Reshaping a nanobody against a STAS domain

The target was the sulfate transporter/antisigma-factor antagonist STAS from Planctomycetaceae, possibly a single domain of it: MIQTSYETEVEADTIVVGFREISRFYCDGLGQELQAELEREEFARCKHILVDCEQLHYANSQFVEVLLRLSRLCEEKEGRFALCCLQDFLQQVFQVTRLESRWPVYASRDAALTELNGS

The starting binder was a nanobody of 118 residues: QVQLQESGGGLVQAGGSLRLSCAASGTTLSDYGNGWYRQAPGKEREFVATIITSELINYADSVKGRFTISRDNAKNTVYLQMNSLKPEDTAVYYCAVINFGPGRLPYWGQGTQVTVSS

Co-folded model of the target and the binder:
């Protein structure tokens, strides 16, 4: 599977997942691949996941399925799942579908990390 | 052209049930978010329920446990099963298709009236 679809990094107790700018998600297996990546030993101590959407200029229902999978992984670790830096179109989608009531959304990466790592 | 045909509204006594249907043409519902919204006279349109996938469904607190949203992809139709209806559920109910692309507005149905008498 091509690894150029996303990047991961660790900030204290949080795994930050950033998606590269793409016109559509590679829907087959992306959620499974990302979950397998995040279950590796280098992430074992981290229980929180932050999805940084700064570079995400397009999404579809498959993107939301990936978010659900990541949120469930956080639940298994008793950690927290959040997003940050939503582009305007995605903010509107979250508002209309009430996804913002399911997952916290922060305006900046720094604000999200402060909240996730400060509890 | 995207067309949304709502049906199933009507008059029902408190405690009763109704099932709303929204059949879509010109689009494939499973590619989008789908939802039901309602508007009572003199009030703003309010969220009732959404379905994005069979595992990602959200409800307004006021309808949880009483209403169920579902989708039949083969019939390209989204449903709202409304049980234990209360007079406060009286409203025009609108079906919506919610796009994920930039600059795209939701498609709205024409609405179907639900009236719950006490």
């Amino acid at each position: 599977m091509i690894q150029t679809s996303y990047e991961t990094e660790v900030e204290a107790d949080t795994i930050v997942v950033g998606f590269r700018e793409i016109s559509r998600f590679y829907c087959d297996g992306l959620g499974q691949e990302l979950q397998a990546e995040l279950e590796r030993e280098e992430f074992a101590r981290c229980k929180h996941i932050l999805v940084d959407c700064e570079q995400l200029h397009y999404a579809n229902s498959q993107f939301v399925e990936v978010l659900l999978r990541l949120s469930r992984l956080c639940e298994e670790k008793e950690g927290r799942f959040a997003l940050c830096c939503l582009q305007d179109f995605l903010q509107q989608v979250f508002q209309v579908t009430r996804l913002e009531s399911r997952w916290p959304v922060y305006a900046s990466r720094d604000a999200a990390l402060t909240e996730l790592n400060g509890s | 052209q995207v067309q949304l045909q709502e049906s199933g509204g009507g008059l029902v006594q408190a405690g009763g049930s109704l099932r709303l249907s929204c059949a879509a043409s010109g689009t494939t519902l499973s590619d989008y978010g789908n939802g039901w919204y309602r508007q009572a006279p003199g009030k703003e349109r309010e969220f009732v329920a959404t379905i994005i996938t069979s595992e990602l469904i959200n409800y307004a607190d006021s309808v949880k446990g009483r209403f169920t949203i579902s989708r039949d992809n083969a019939k390209n139709t989204v449903y709202l099963q409304m049980n234990s209806l209360k007079p406060e559920d009286t409203a025009v109910y609108y079906c919506a298709v919610i796009n994920f692309g930039p600059g795209r507005l939701p498609y709205w149905g024409q609405g179907t009236q639900v009236t719950v008498s006490s």

The site was a largely helical face of the target, with hydrophobic Val64, Leu68, Phe89, Val93, Val96 and Leu99 lying among polar residues such as Ser61, Thr97 and Arg102, next to a loop from His57 to Asn60. The nanobody met it mainly through CDR2 and CDR3. Numbering is sequential along each chain, not by an antibody scheme.

Every structure and every effect on binding here was a computational call, not a measurement. Each trial altered the parent, the best design up to that point. Swapped residues are always the binder's, and the residues they touch are the target's.

Trial 1 put histidine in place of Ile52 in CDR2 and methionine in place of Pro102 in CDR3. The isoleucine had rested on the target's Val64, Thr97 and Leu99, and the proline on Phe89. The predicted consequence was greatly weakened binding, with no reliable pose. A polar ring may have suited that greasy patch poorly, but either swap could have been responsible.

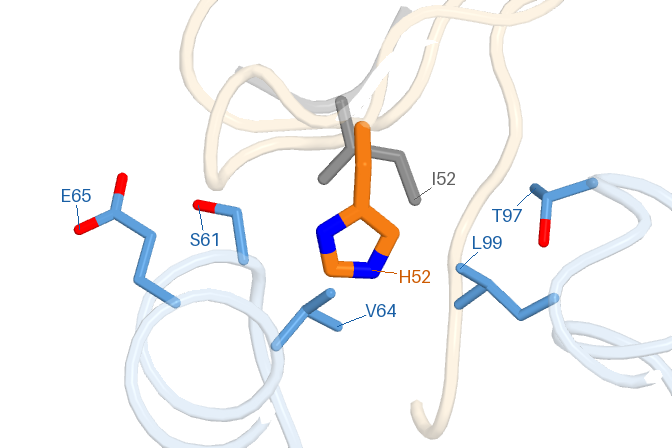
Histidine in place of Ile52, laid onto the parent's pose near target Val64, Thr97 and Leu99, with the old side chain gray, the new one orange and the target blue. Throughout, dashed lines are the polar contacts of just the one model drawn; the text counts only contacts that most of the models share.

Trial 2 put asparagine in place of Tyr32 in CDR1, which had no steady contact, and valine in place of Gly101 in CDR3, which grazed Tyr58 and Phe89. In a word, the prediction was better, and this became the parent. Val101 packed against the target's Tyr58, Asn32 brushed Ser61, and the binder's Ile98 gained contact with Val93. Giving the aromatic ring a hydrophobic partner plausibly helped, though the swaps were not tested apart.

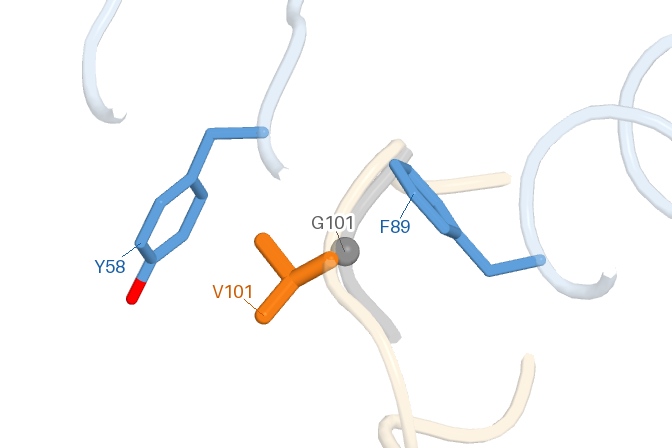
Valine in place of Gly101, with target Tyr58 and Phe89.

Trial 3 put isoleucine in place of Thr50 in CDR2 and serine in place of Asn99 in CDR3. The threonine had packed on Thr97 and hydrogen-bonded to its backbone, while the asparagine only skimmed Val93. The modelled complex appeared less stable than the parent's. Ser99 still skimmed Val93 and Ile50 still touched Thr97, but without a hydroxyl it lost the bond. That may have contributed, as may contacts lost by the binder's Ile98 and Phe100.

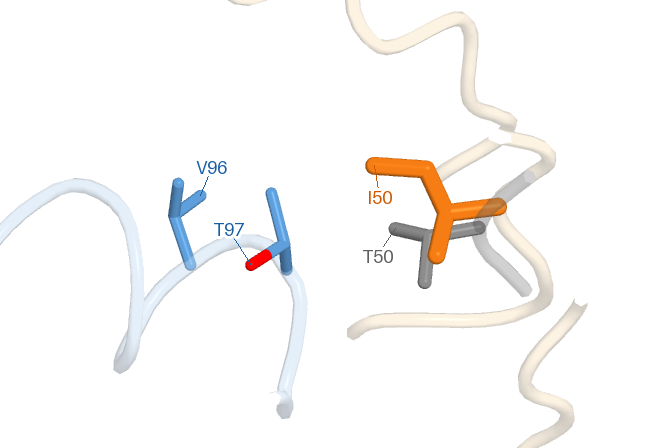
Isoleucine in place of Thr50, with target Val96 and Thr97.

Trial 4 put alanine in place of Ser30 in CDR1 and valine in place of Ile57 in CDR2, residues whose backbones bonded to Ser61 and Arg102 respectively. Affinity was predicted to hold roughly steady, and the parent stayed. Both bonds survived, presumably because main-chain contacts tolerate modest side-chain changes.

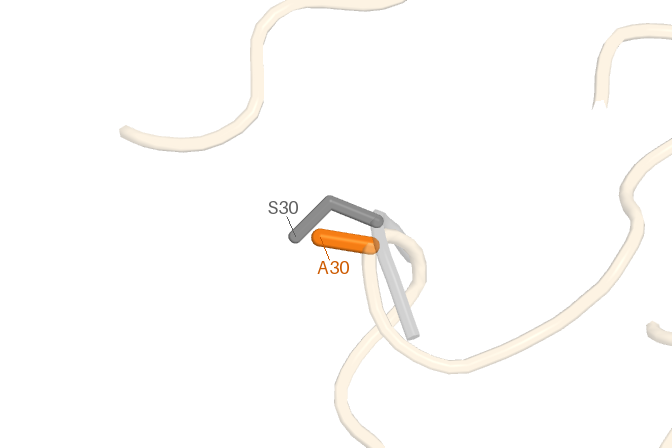
Alanine in place of Ser30, with no target residue close enough to draw.

Trial 5 put leucine in place of Ile52, which in this parent touched Ser61, Val64, Thr97 and Leu99. The nanobody became a weaker binder in the prediction. Leu52 lost Ser61, the binder's Asp31 lost its backbone bond to that serine, and its Thr50 and Ile98 also gave up packing. Since the two side chains are isomers, shape was the likely issue, with branching next to the backbone fitting better.

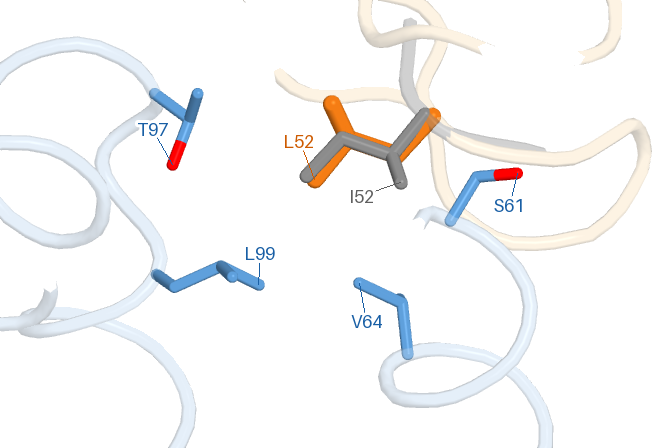
Leucine in place of Ile52, with target Ser61, Val64, Thr97 and Leu99.

Trial 6 put lysine in place of Leu56 in CDR2 and tryptophan in place of Phe100 in CDR3. The leucine had lain against Val64, Leu99 and Arg102, and the phenylalanine in a pocket formed by Ala59, Asn60, Ser61, Val64, Leu90 and Val93. Predicted binding weakened sharply, and no convincing pose emerged. A positive charge beside the target's Arg102 and an oversized ring in the pocket were both plausible causes.

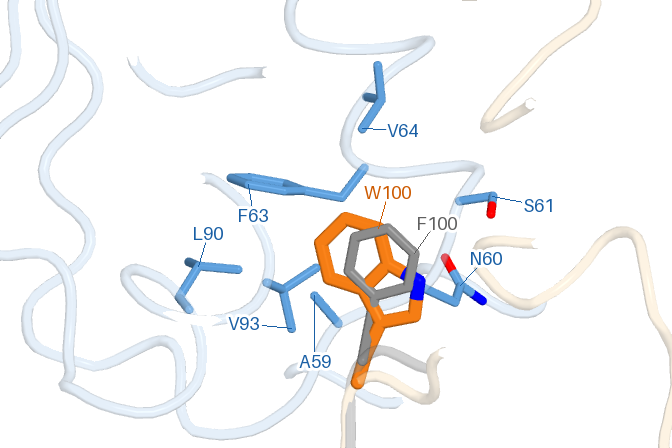
Tryptophan in place of Phe100, with target Ala59, Asn60, Ser61, Val64, Leu90 and Val93.

Trial 7 put tyrosine in place of Asp31 in CDR1, whose backbone bonded to that of Ser61, and leucine in place of the pocket residue Phe100. The computed verdict was far worse, with the binder's position left uncertain. Leucine may have underfilled the pocket, and tyrosine may have disturbed the neighbouring loop.

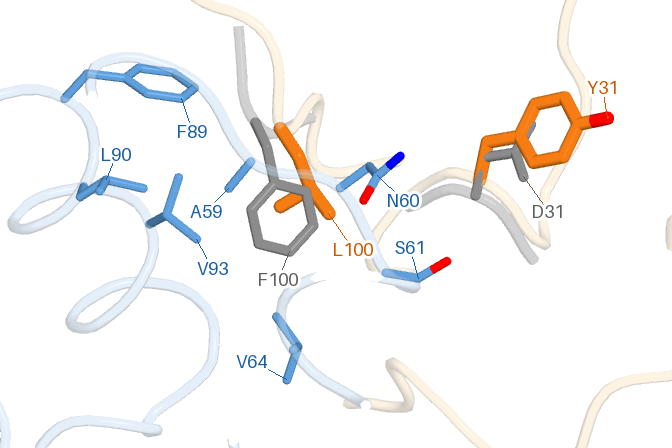
Leucine in place of Phe100 and tyrosine in place of Asp31, with target Asn60, Ser61, Val64 and Val93.

Trial 8 put tyrosine in place of Pro102, the binder's contact with Phe89. The predicted complex looked less stable than the parent's. Tyr102 still packed on Phe89, so the contacts did not explain the drop. Proline's restraint on the CDR3 backbone may have been what was missing.

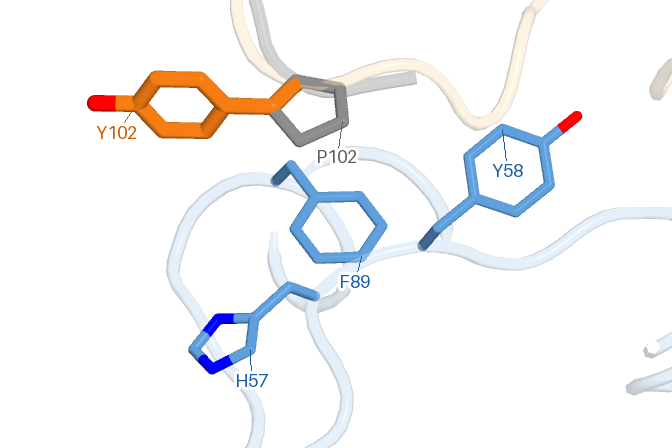
Tyrosine in place of Pro102, with target His57, Tyr58 and Phe89.

Trial 9 put threonine in place of Ile57, with its backbone bond to Arg102, and methionine in place of Ile98 in CDR3, which covered Val93, Val96 and Thr97. Affinity was predicted to fall steeply, and no dependable pose was found. Position 57 had tolerated valine, so I suspected the flexible methionine, although threonine's polarity could not be excluded.

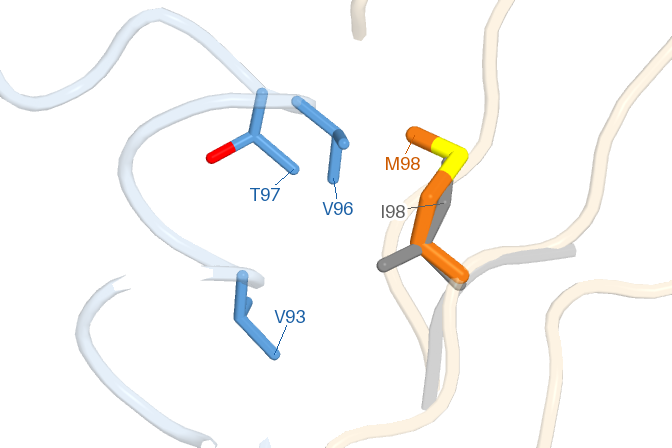
Methionine in place of Ile98, with target Val93, Val96 and Thr97.

Trial 10 put asparagine in place of Thr50, which bonded to the backbone of Thr97, and isoleucine in place of Phe100 in the pocket. The result was a much weaker predicted binder, without a settled pose. Losing the ring's broad surface was a likely cause, but the asparagine's share was unknown.

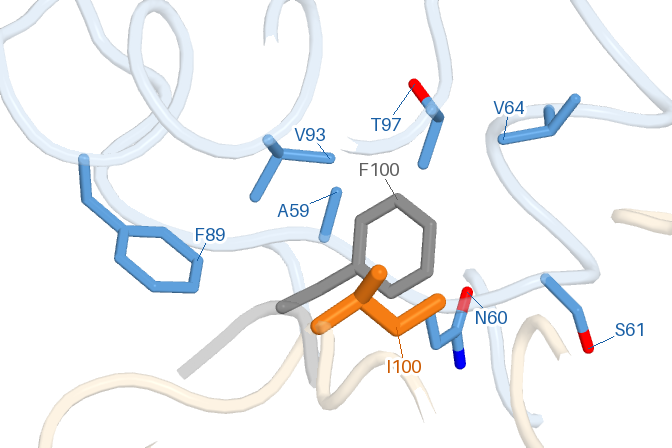
Isoleucine in place of Phe100, with target Ala59, Asn60, Ser61, Val64 and Val93.

Trial 11 put lysine in place of Ile98, over Val93, Val96 and Thr97. The consequence was a large loss of predicted binding and of any trustworthy pose. This lone swap suggested that the patch wanted a compact hydrophobic side chain, and that burying a charge against two valines was costly.

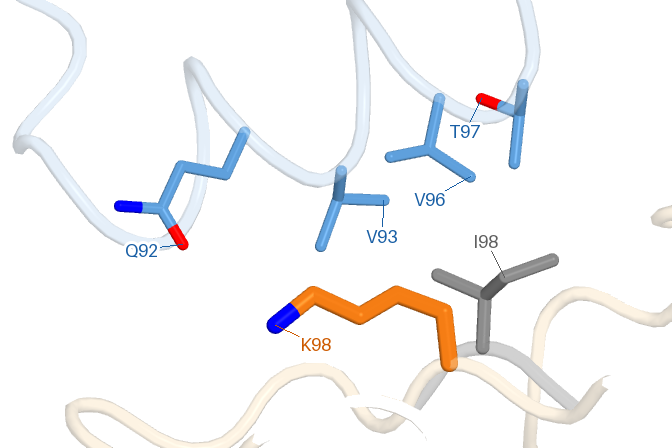
Lysine in place of Ile98, with target Gln92, Val93, Val96 and Thr97.

Trial 12 put glutamine in place of Thr50, the partner of Thr97, and leucine in place of Phe100 in the pocket. The prediction, in a word, was worse, though a pose remained. Gln50 bonded to the backbone of Val96 instead, and the binder's framework Tyr37 lost its hold on that residue. Leu100 reached only Asn60 and Val93, consistent with an underfilled pocket.

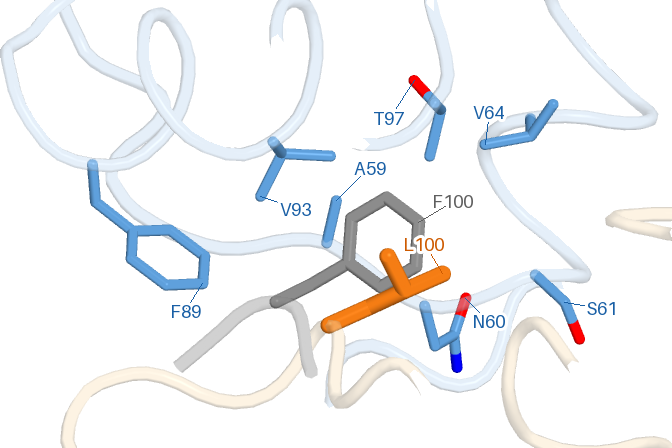
Leucine in place of Phe100, with target Asn60, Val64 and Val93.

Trial 13 put asparagine in place of Phe100 and glutamate in place of Pro102, which had occupied the pocket and touched Phe89 respectively. The modelled complex appeared far less stable and had no well-defined arrangement. Both swaps offered polar groups to largely nonpolar surfaces, probably giving up water for little in return.

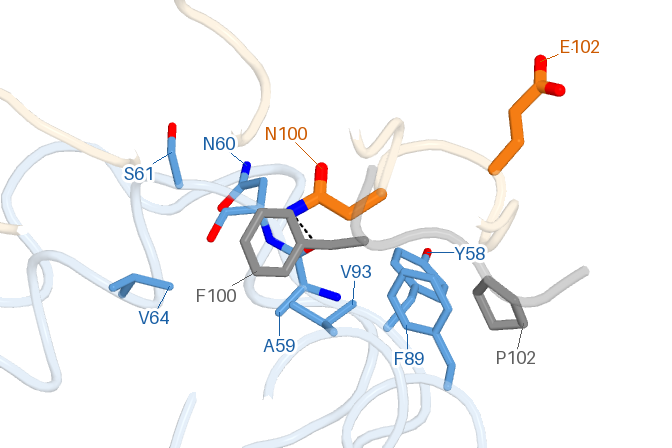
Asparagine in place of Phe100 and glutamate in place of Pro102, with target Tyr58, Val64, Phe89 and Val93.

Trial 14 put phenylalanine in place of Pro102, beside Phe89. Affinity was expected to fall a long way. Phe102 made no lasting contact, and the binder's Ile57 lost its bond to the target's Arg102. As with tyrosine, a large ring seemed a poor substitute for proline's loop geometry, though why this one fared worse was unclear.

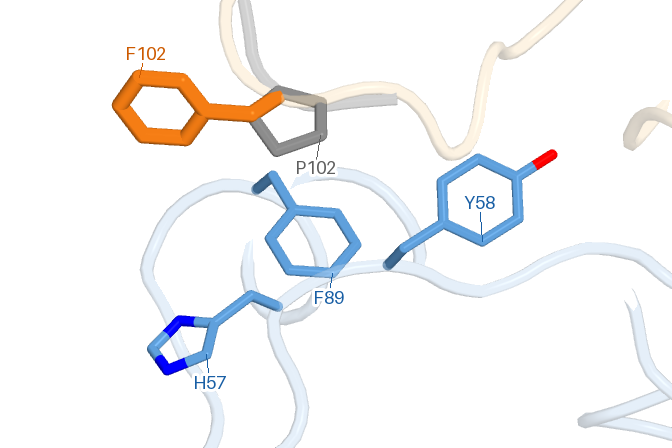
Phenylalanine in place of Pro102, with target His57, Tyr58 and Phe89.

Trial 15 put isoleucine in place of the pocket-filling Phe100, this time alone. The nanobody became a far weaker binder by prediction, with no credible pose. This swap was therefore enough to account for trial 10. Hydrophobicity alone apparently did not satisfy the pocket, which seemed to need a flat ring of this size.

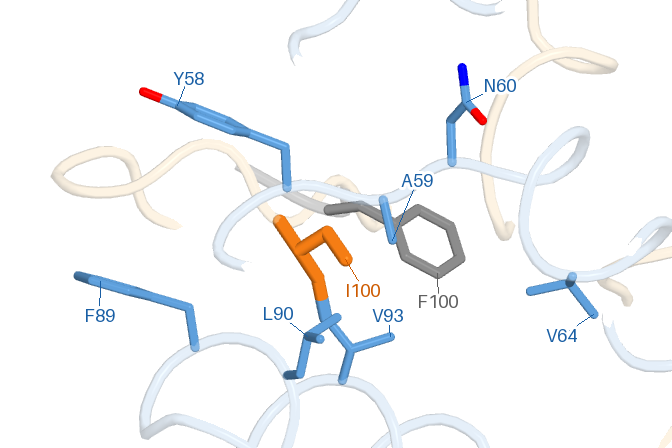
Isoleucine in place of Phe100, with target Ala59, Asn60, Val64, Leu90 and Val93.

Trial 16 put valine in place of Ile52, which touched Ser61, Val64, Thr97 and Leu99, and tryptophan in place of Leu56, which touched Val64, Leu99 and Arg102. The predicted consequence was strengthened binding, and this became the parent. Val52 kept all its partners but Leu99. Trp56 spread over Arg98, Leu99 and Arg102 and hydrogen-bonded to the backbone of Thr97. The gain came although the binder's Tyr37 and Thr50 lost their hydrogen bonds and its Glu55 neared the like-charged Glu65. An indole suits both leucine and arginine neighbours, and the smaller valine may have made room for it, but neither swap could be credited alone.

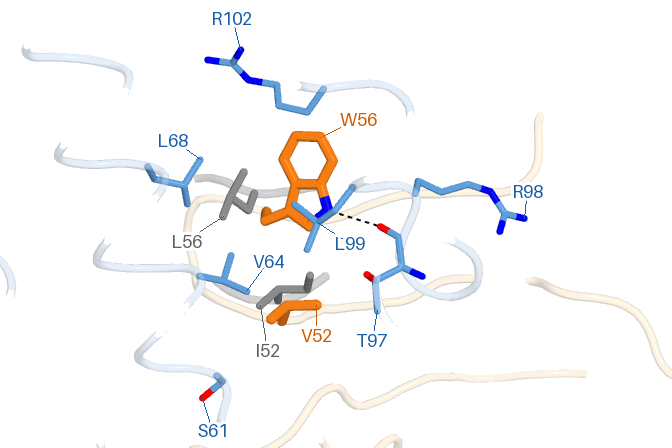
Tryptophan in place of Leu56 and valine in place of Ile52, with target Ser61, Val64, Thr97, Arg98, Leu99 and Arg102.

Trial 17 put phenylalanine in place of Pro106 in CDR3, which had no steady contact. The computed verdict was better, and the swap was carried forward. Phe106 packed on Val96, while the binder's Leu105 gained Gln92 and Val93 and its Trp56 gained Leu68. The ring probably extended the hydrophobic interface, and removing this proline may have let the loop settle closer.

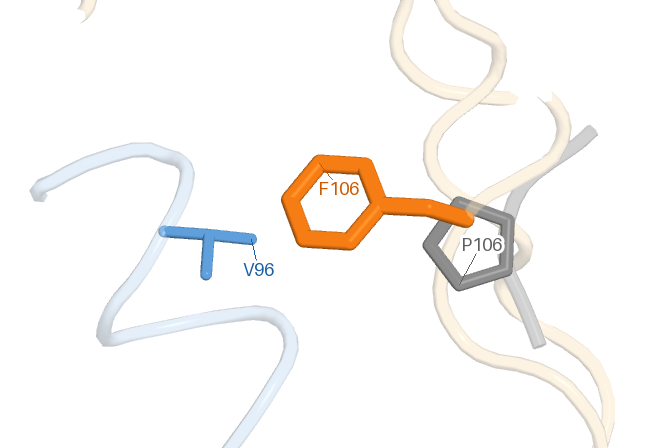
Phenylalanine in place of Pro106, with target Val96.

Trial 18 put threonine in place of Asn32, which brushed Ser61, and histidine in place of Asn58 in CDR2, which packed on Arg98 and bonded to the backbone of Thr97. The predicted complex appeared less stable than the parent's. Thr32 still brushed Ser61 and His58 kept Arg98, but the hydrogen bond went, as did the binder's Trp56 contact with Leu68. The missing bond seemed the likelier cause.

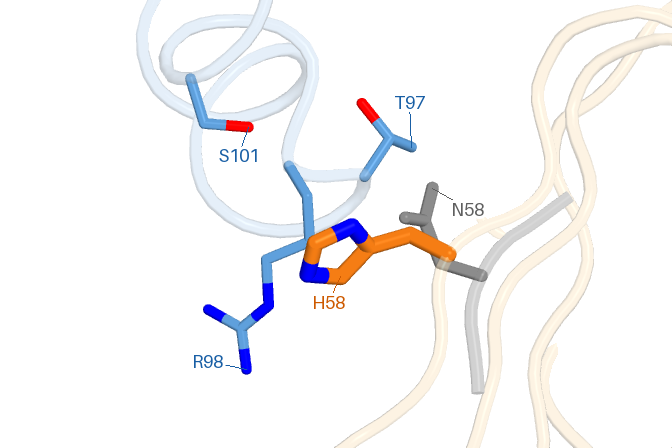
Histidine in place of Asn58, with target Thr97, Arg98 and Ser101.

Trial 19 put isoleucine in place of both Asn58, the partner of Thr97 and Arg98, and Pro102, which now packed on the target's Tyr58 and Phe89. Affinity was predicted to fall. Ile58 kept Arg98 but could not make the hydrogen bond, Ile102 merely grazed Tyr58, and the binder's Trp56 again left Leu68. Either swap could have contributed.

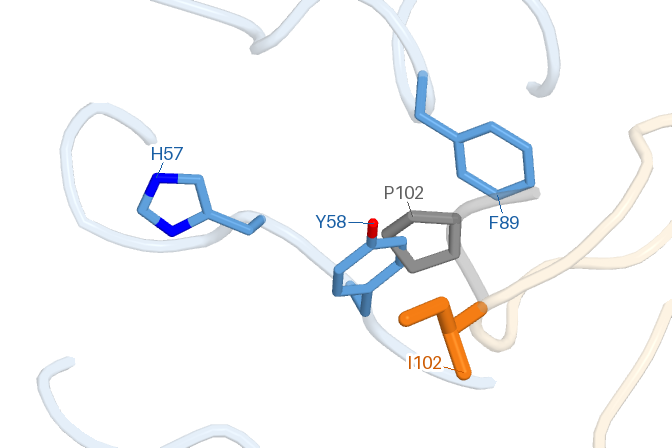
Isoleucine in place of Pro102, with target His57, Tyr58 and Phe89.

The best design came from trial 17 and carried Asn32, Val52, Trp56, Val101 and Phe106. It was predicted to bind far better than the start, with a confidently modelled interface: QVQLQESGGGLVQAGGSLRLSCAASGTTLSDNGNGWYRQAPGKEREFVATIVTSEWINYADSVKGRFTISRDNAKNTVYLQMNSLKPEDTAVYYCAVINFVPGRLFYWGQGTQVTVSS

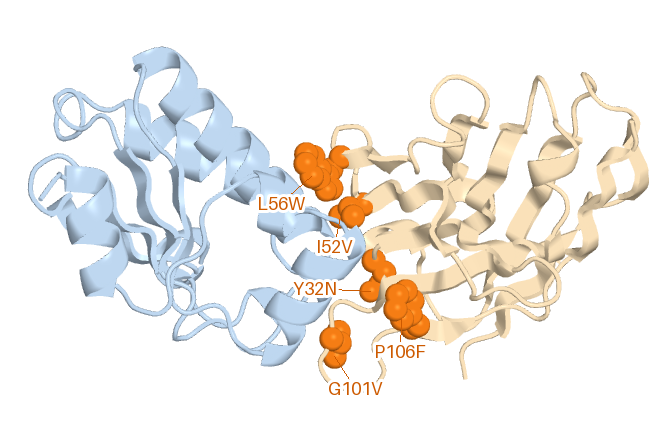
The final complex, with the target pale blue, the binder pale orange and the side chains changed from the start as orange spheres.

Against this target, the predictions favor a hydrophobic CDR3 with closely matched shapes. The binder's Phe100 fills the pocket between the target's Ala59 and Val93, Ile98 covers Val96 and Thr97, Pro102 holds the loop by Phe89, and Phe106 adds a ring on Val96. Valine at binder position 101, against the target's Tyr58, was favored as part of a pair.

In CDR2 they favor a beta-branched hydrophobic residue at 52, with valine there and tryptophan at 56 the best combination tried, and asparagine at 58 to bond the target's Thr97 backbone. The binder's Glu55 kept a salt bridge to Arg72, and its positions 30 and 57 tolerated conservative swaps. The predictions argue against replacing the binder's Phe100 or Pro102, moving the branch at 52, or putting charge on the hydrophobic patch beneath position 98.